Scientist: The target is an acyl-CoA thioesterase from an Alphaproteobacteria bacterium, possibly just one domain of it. The site spans a strand and nearby helix and loop residues, and the design is an 81-residue minibinder.

The target sequence: MQVPFVYQRQIHWGETDAAGIVYTGQFLDFMLEAVECWWREVVGLDWYKMNTELSMGTPMVSTHIDFKAPVYDGDLLDLSVTVEHLGGASIKHFITGRGPDGSERFEGSLTGAIVNNKIMKAVRIPDDWRQTIEAYQAACKSAANK

The starting design: HRFLVFRIRDGDVTVDAYLEIDDDSVLIFLRLTFPNGFSLSFSARYYFPDGDFSPDDIARLIFRNLHTLFRLYRRFFRPDH

The two are predicted to dock like this:
């Protein structure tokens, strides 16, 4: 598996203001897309199936974005996703968005709680999910040391 | 330092907005708190070259970040997501 996981995202004019700069609110959507893809590709879990088959969701309870440089209409962003913290019932993803020139445009984090949607309560991350996520964290750490 | 800009109560829900202003950046922190202790938060830091920003720039940043917080809120309460 290539690590860290990268989600490529093409910026469209409808996501930008009159100056061609991406609206602040769009970055949340970009990060959510990247994390959704991360769950599907790394953990093997589709958010739709999580909700419909397992009655589980991952609502975001905290976000942070650090806007380092503007993102423009037409940019192709690379969003890399790592796991900054894995709790008993929560996961914090760290996302870095890089532009076509390799420069960092933003970084941020999304903290999600694992919730049983029928009772609206946080639940422990299932052991098999945890093992997969921990293996991913180890792979990312190993790759960073090279 | 982080400064409270406003606190709004809408029924049992509280919205807090904080600013932290440095020489070349503005941090905006927003928190939505529910009666059961659950909260949603969003923070963003914007950099301005040479500290070139105005009160209007700060007001626009606050408005944009409120919109983002409400989008996060709507996403959390969508029953089939």
């Amino acid at each position: 598996m290539q690590v860290p996981f990268v989600y490529q995202r093409q910026i469209h004019w409808g996501e930008t203001d009159a100056a061609g700069i991406v609206y602040t609110g769009q970055f949340l959507d970009f990060m959510l897309e990247a994390v959704e893809c991360w769950w599907r590709e790394v953990v093997g879990l589709d958010w739709y199936k999580m909700n419909t088959e397992l009655s589980m969701g991952t609502p975001m309870v905290s976000t942070h974005i650090d806007f380092k440089a503007p993102v423009y209409d037409g940019d192709l962003l690379d969003l890399s996703v790592t796991v900054e913290h894995l709790g008993g019932a929560s996961i914090k993803h760290f996302i870095t968005g890089r532009g076509p020139d390799g420069s960092e445009r933003f970084e941020g984090s999304l903290t999600g709680a694992i919730v049983n949607n029928k009772i609206m309560k946080a639940v422990r991350i299932p052991d098999d999910w945890r093992q997969t996520i921990e293996a991913y964290q180890a792979a990312c750490k190993s790759a960073a040391n090279k | 330092h982080r400064f409270l800009v406003f606190r709004i109560r809408d029924g049992d829900v509280t919205v807090d907005a904080y600013l932290e202003i440095d020489d070349d950046s503005v941090l905006i922190f927003l928190r939505l708190t529910f009666p059961n202790g659950f909260s949603l938060s969003f923070s963003a830091r914007y950099y301005f070259p040479d500290g070139d920003f105005s009160p209007d720039d700060i007001a626009r940043l606050i408005f944009r970040n409120l919109h983002t917080l409400f989008r996060l809120y709507r996403r959390f309460f969508r029953p089939d997501h």

Colleague: All the structures and binding outcomes here are computed, not measured. Every mutation is in the binder, and each round is compared with the current lead, the best design so far.

Scientist: Are Ser43→Ile and Tyr46→His likely to hurt the interaction?

Colleague: Yes, they are predicted to hurt it. Both sit in binder strand 4, but neither this variant nor the start can be placed reliably on the target, so contacts offer no explanation.

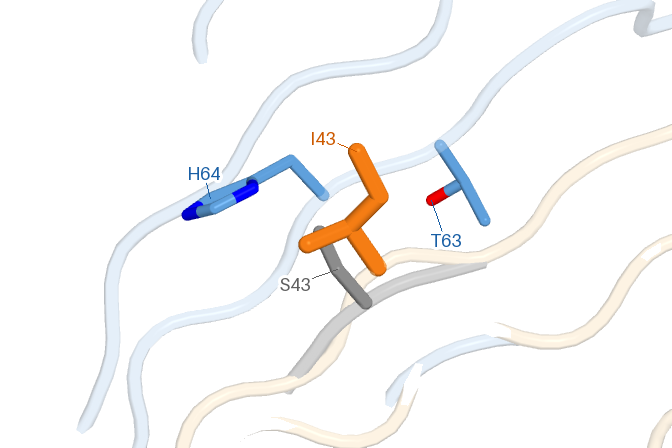
Ser43→Ile appears beside target Thr63 and His64, with the old side chain gray, the new one orange and target residues blue. The close-ups each come from a single predicted structure, whose polar contacts are dashed; the text counts only contacts that most of the models share.

Scientist: Does the variant with Tyr47→Phe and Arg75→Glu outperform the start?

Colleague: No, predicted performance is on par. Strand 4 loses a hydroxyl and the binder's helix has a charge reversed, with the placement still uncertain.

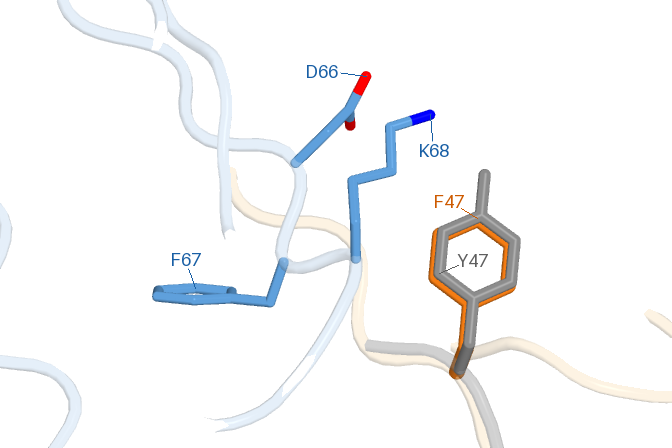
Tyr47→Phe is shown beside target Asp66, Phe67 and Lys68.

Scientist: How do Leu27→Glu and Ser43→Pro change binding?

Colleague: They erode predicted binding. There are no dependable contacts to consult, though a charge in strand 3 or a proline, which lacks a backbone NH, in strand 4 might disturb the binder's sheet.

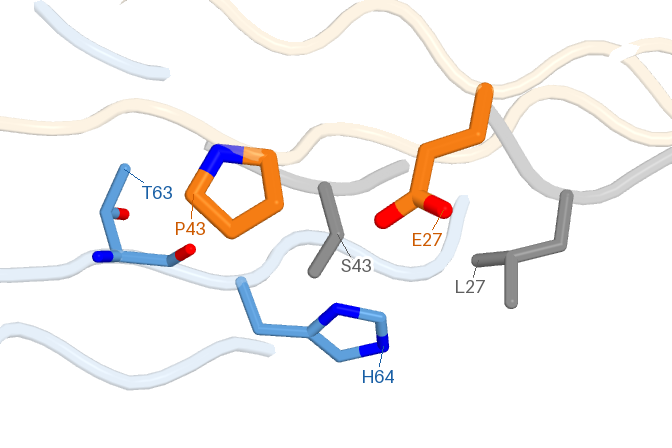
Ser43→Pro and Leu27→Glu appear with target Thr63 and His64.

Scientist: Would Tyr46→Ile and Tyr47→Thr hurt the interaction?

Colleague: No, it is expected to stay about the same. Two strand 4 aromatics become branched residues that generally suit strands, yet no clear binding mode emerges.

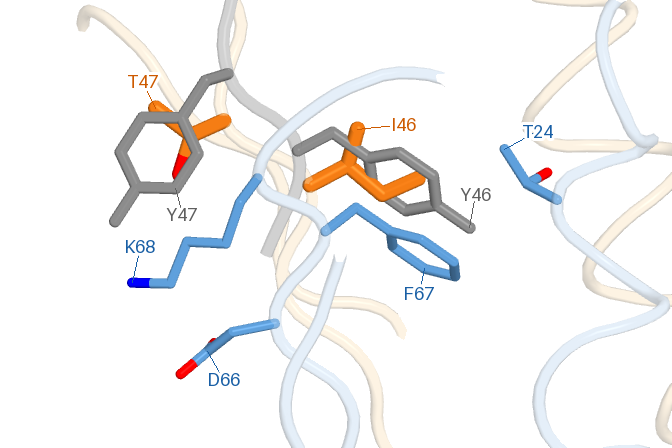
Tyr46→Ile and Tyr47→Thr are drawn with target Thr24, Asp66, Phe67 and Lys68.

Scientist: Is it correct that Ala44→Ile with Thr68→Tyr beats the start?

Colleague: No, it is predicted to underperform. Strand 4 and the helix both gain bulk, but without a reliable placement the cause is unclear.

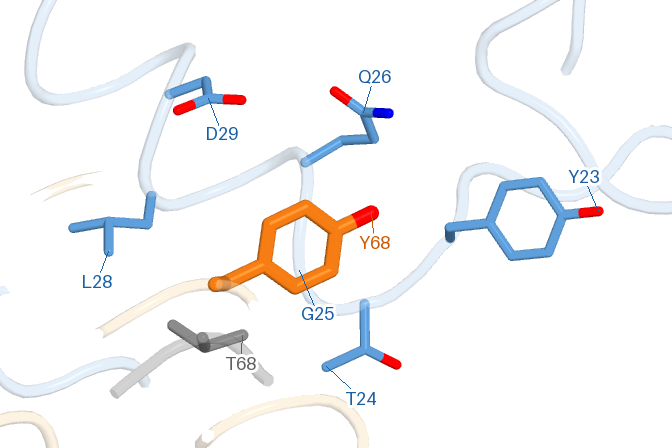
Thr68→Tyr appears near target Tyr23, Thr24, Gly25, Leu28 and Asp29.

Scientist: What do Tyr47→Trp and Phe76→Val do to binding?

Colleague: They leave modelled binding about as is. The strand gains a larger ring and the helix loses one, leaving the binder's position unresolved.

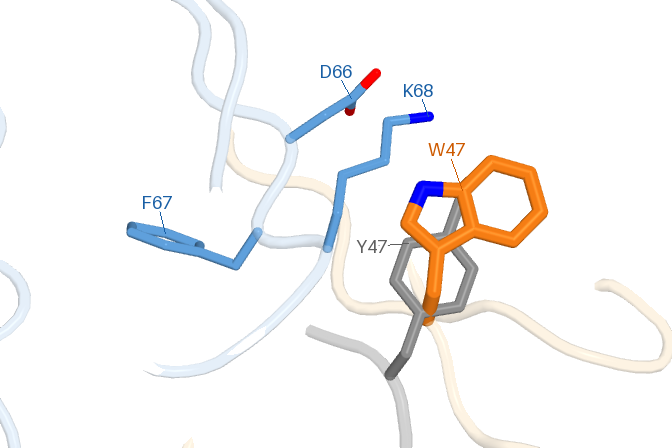
Tyr47→Trp is shown with target Asp66, Phe67 and Lys68.

Scientist: Are Arg64→Tyr and Asp80→Ser likely to do harm?

Colleague: No, the predicted interaction is much the same. Removing one charge from the helix and another from a loop does not settle where the binder sits.

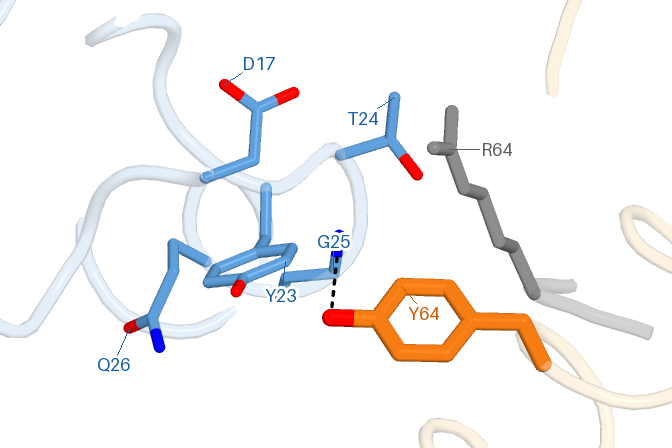
Arg64→Tyr appears with target Asp17, Tyr23, Thr24, Gly25 and Gln26.

Scientist: Does Asn65→Phe with Leu72→Asp outperform the start?

Colleague: No, they are computed to be on par. The helix gains a ring and a negative charge, and its contacts remain too uncertain to interpret.

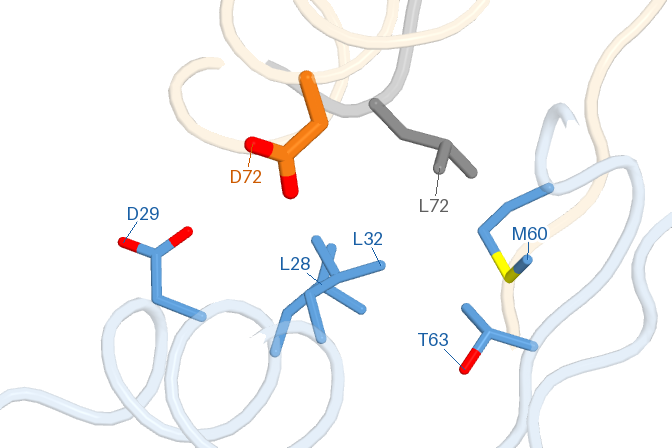
Leu72→Asp is drawn near target Leu28, Asp29, Leu32, Met60 and Thr63.

Scientist: How do Tyr46→Leu and His81→Ser affect binding?

Colleague: Predicted binding stays about level. These changes to strand 4 and the chain's end yield no dependable arrangement, so the start remains the current lead.

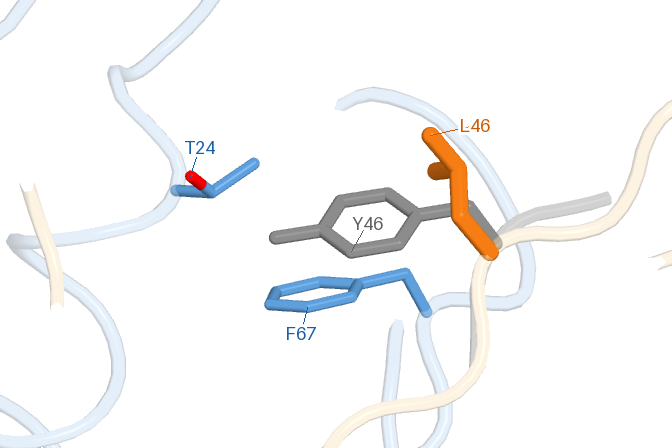
Tyr46→Leu appears beside target Thr24 and Phe67.

Scientist: Would Phe38→Trp and Tyr47→Arg hurt the interaction?

Colleague: No, they are predicted to help, and both are carried forward. The binder now has a credible position, with both strand 4 residues touching the target. Trp38 lays its broad ring against the hydrophobic target residues Val61, Ala113 and Val115. Arg47 forms a salt bridge with target Asp66 and a hydrogen bond to the Phe67 backbone, despite the positive Lys68 nearby. Either mutation, or both, could account for the gain.

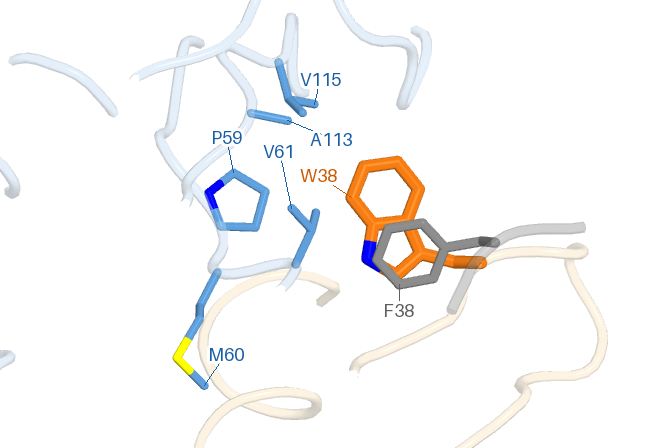
Phe38→Trp is shown with target Pro59, Met60, Val61, Ala113 and Val115.

Scientist: Does Arg71→Lys with Leu72→Lys outperform the current lead?

Colleague: No, predicted performance is on par, so neither is kept. Helix position 71 loses its salt bridge to target Asp29, while position 72 picks one up in place of packing against Leu28 and Leu32. The binder shifts, gaining a hydrogen bond from its Tyr46 to target Thr24 but losing other contacts with target Met60, Ile65 and Leu28. The gains and losses may cancel.

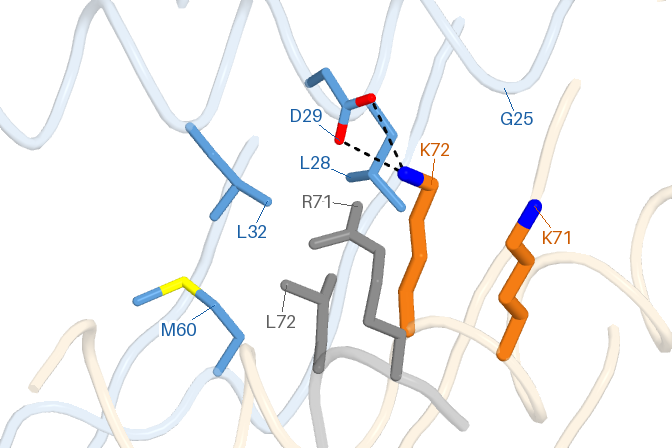
Leu72→Lys and Arg71→Lys appear near target Leu28, Asp29 and Leu32.

Scientist: How do Ser41→Arg and Phe77→Trp change binding?

Colleague: They boost predicted binding and join the current lead. In strand 4, position 41 keeps its backbone hydrogen bonds to target Val61 and Thr63 but loses contact with Ser62. In the helix, Phe77 rests against target Pro59 and Met120, whereas Trp77 has no consistent partner at this stage. These contacts do not explain the improvement.

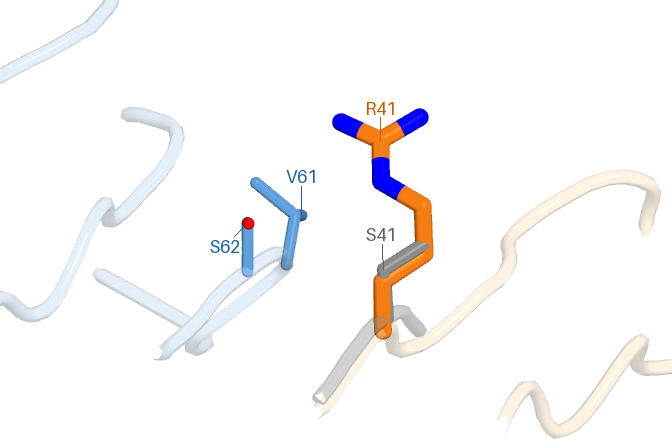
Ser41→Arg is drawn beside target Val61 and Ser62.

Scientist: Are Phe42→His and His81→Asn likely to hurt?

Colleague: No, they are expected to help greatly, and both are kept. Phe42, in strand 4, rests against target Thr63 and Ile65. His42 keeps the Ile65 contact and hydrogen-bonds to Thr63, so a polar ring may suit that hydroxyl better. Position 81 has no lasting contact before or after, though its contribution cannot be separated. The gain comes despite other binder residues losing contacts with target Ile65, Tyr23 and Gly25.

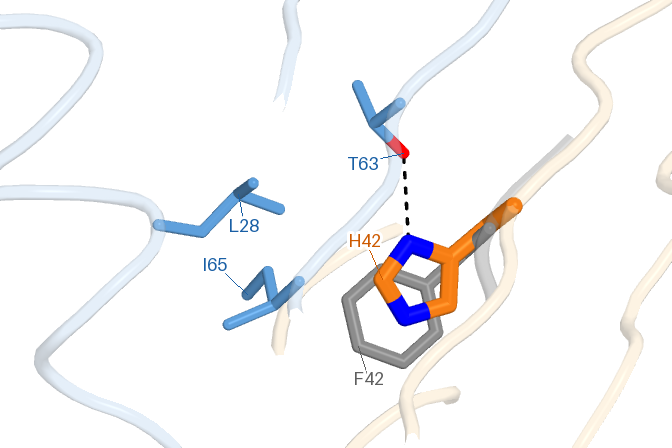
Phe42→His appears with target Leu28, Thr63 and Ile65.

Scientist: Is it correct that Leu40→Gln with Leu61→Phe beats the current lead?

Colleague: No, it is predicted to fall far short. Leu40, in strand 4, touches target Met60, Val61 and Ser62, while Gln40 retains only Met60. A polar amide may fit that largely hydrophobic patch poorly. In the helix, Phe61 reaches target Thr24 and Phe67 where leucine has no regular partner, and other contacts appear too, so added contacts need not mean a better design.

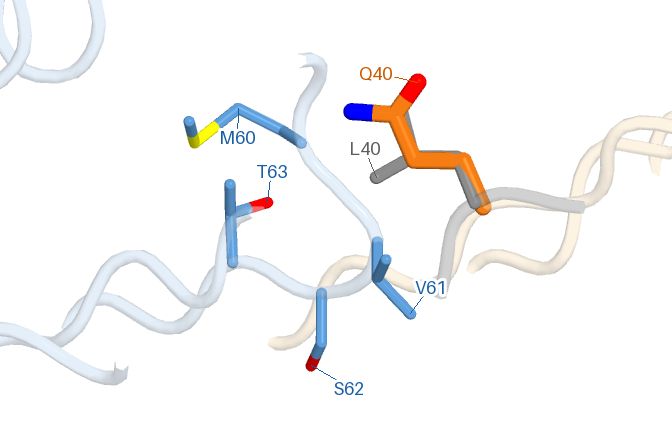
Leu40→Gln is shown beside target Met60, Val61, Ser62 and Thr63.

Scientist: What do Trp38→Leu and Leu40→Val do to binding?

Colleague: They erode modelled binding. Leu38 loses tryptophan's hold on target Val61, Ala113 and Val115, and Val40 only grazes Met60 and Val61. Both smaller side chains probably lack the reach to cover this surface.

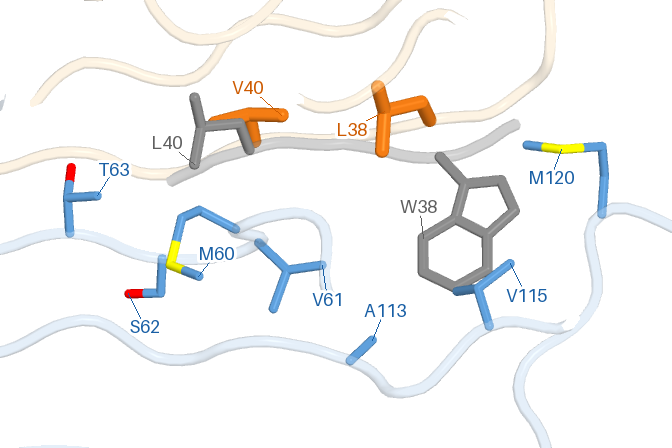
Leu40→Val and Trp38→Leu appear with target Met60, Val61, Ala113 and Val115.

Scientist: Would Arg75→Gln and Phe76→Tyr hurt the interaction?

Colleague: No, it is predicted to stay about the same, and the current lead stands. Helix position 75 has no stable partner either way. Tyr76 gives up phenylalanine's contacts with target Leu32 and Trp47. Binder Trp77 moves from target Met120 to Leu32 and Met60, while binder Pro79 takes over at Met120, which may compensate.

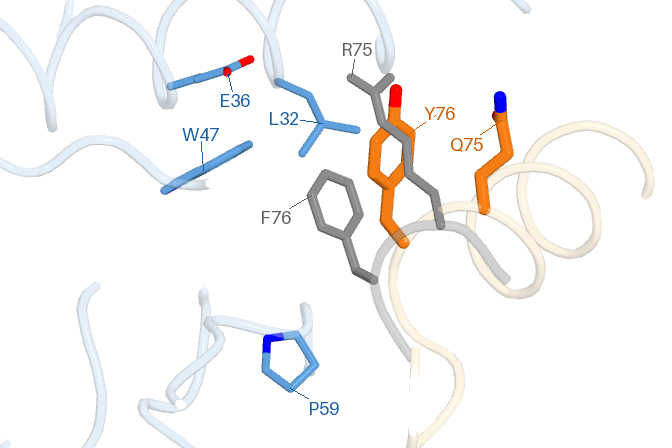
Phe76→Tyr and Arg75→Gln are drawn with target Leu32, Glu36, Trp47 and Pro59.

Scientist: Does Ala44→Trp with Arg75→Lys outperform the current lead?

Colleague: No, it is computed to be far worse. Ala44, in strand 4, just brushes target His64, Ile65 and Phe67, while Trp44 presses against the last two. Position 75 stays unengaged. The large ring may crowd the paired strands, which would fit the earlier setback involving Ala44→Ile, although neither mutation is tried alone.

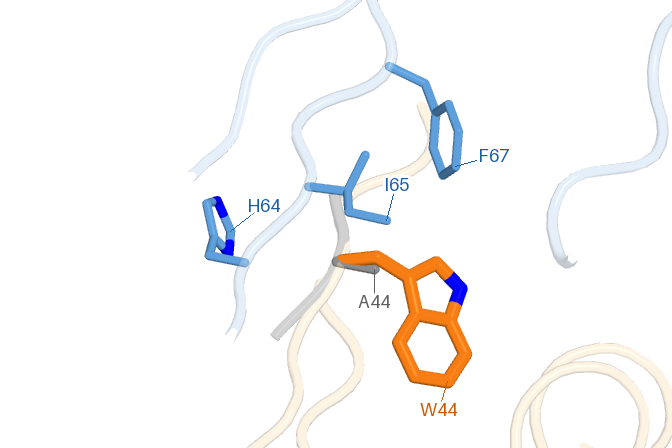
Ala44→Trp appears beside target His64, Ile65 and Phe67.

Scientist: How do Asp22→Gly and Arg71→Asp change binding?

Colleague: They boost predicted binding, and both are carried forward. Loop position 22 has no persistent target contact in either form, and helix position 71 actually loses its salt bridge to target Asp29. The benefit may be indirect: binder Trp38 gains target Ala122, binder Phe76 gains Pro59, and binder Leu72 trades Leu32 for Thr63, although binder His42 lets go of Ile65.

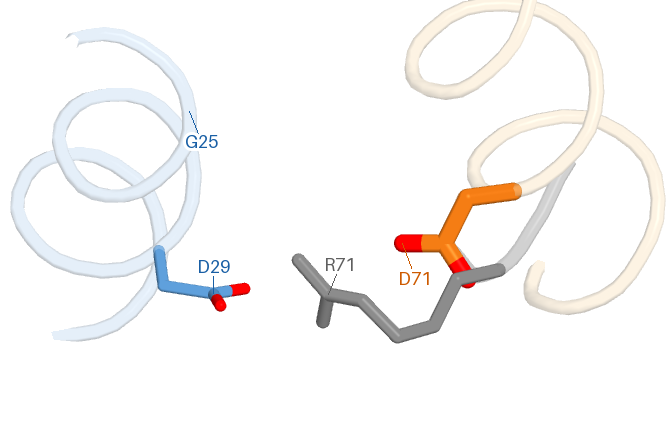
Arg71→Asp is shown with target Gly25 and Asp29.

Scientist: Are Tyr46→Phe and Thr68→Asp likely to hurt?

Colleague: Yes, they are predicted to hurt badly. Either ring at strand position 46 lies against target Thr24 and Phe67. In the helix, Thr68 grazes target Leu28, and Asp68 grazes Gly25 as well. A charge beside that leucine may be unfavorable, but the missing tyrosine hydroxyl could also matter. Binder Trp38 loses target Ala122, binder Leu72 swaps Leu28 and Thr63 for Leu32, and binder Leu40 gains Met60.

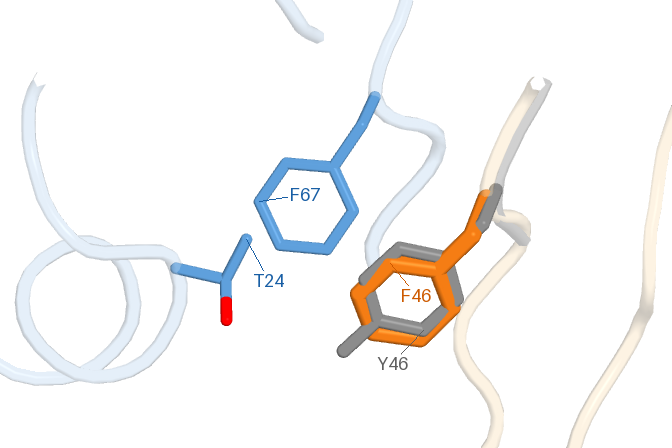
Tyr46→Phe appears beside target Thr24 and Phe67.

Scientist: Which design is best overall?

Colleague: The one carrying Asp22→Gly, Phe38→Trp, Ser41→Arg, Phe42→His, Tyr47→Arg, Arg71→Asp, Phe77→Trp and His81→Asn. It is predicted to bind far better than the start, with a confidently modelled interface.

Its sequence: HRFLVFRIRDGDVTVDAYLEIGDDSVLIFLRLTFPNGWSLRHSARYRFPDGDFSPDDIARLIFRNLHTLFDLYRRFWRPDN

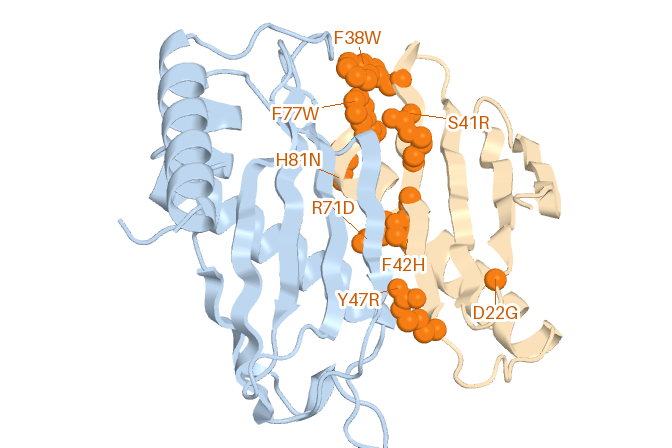
The whole final complex shows the target in pale blue, the binder in pale orange and side chains that differ from the start as orange spheres.

Scientist: So what does this target want from a binder?

Colleague: The predictions favor a strand that pairs with the target's own, here through backbone hydrogen bonds from binder Arg41, Ser43 and Arg45 to target Val61, Thr63, Ile65 and Phe67. Along it, they favor a large aromatic at 38 for the patch around target Val61 and Val115, leucine at 40, and polar His42 and Ser43 for target Thr63 and His64. Binder Tyr46 covers target Thr24 and Phe67, and binder Arg47 meets Asp66.

From the binder's helix, hydrophobic Leu72, Phe76 and Trp77 cover target Leu28, Leu32, Pro59, Met60 and Met120, while binder Arg75 ends up paired with target Asp29.

Because the mutations come in pairs, individual blame is tentative, but the predictions argue against smaller side chains at 38 and 40, a polar one at 40, isoleucine or proline at 43, bulk at 44, and aspartate at 68 combined with phenylalanine at 46.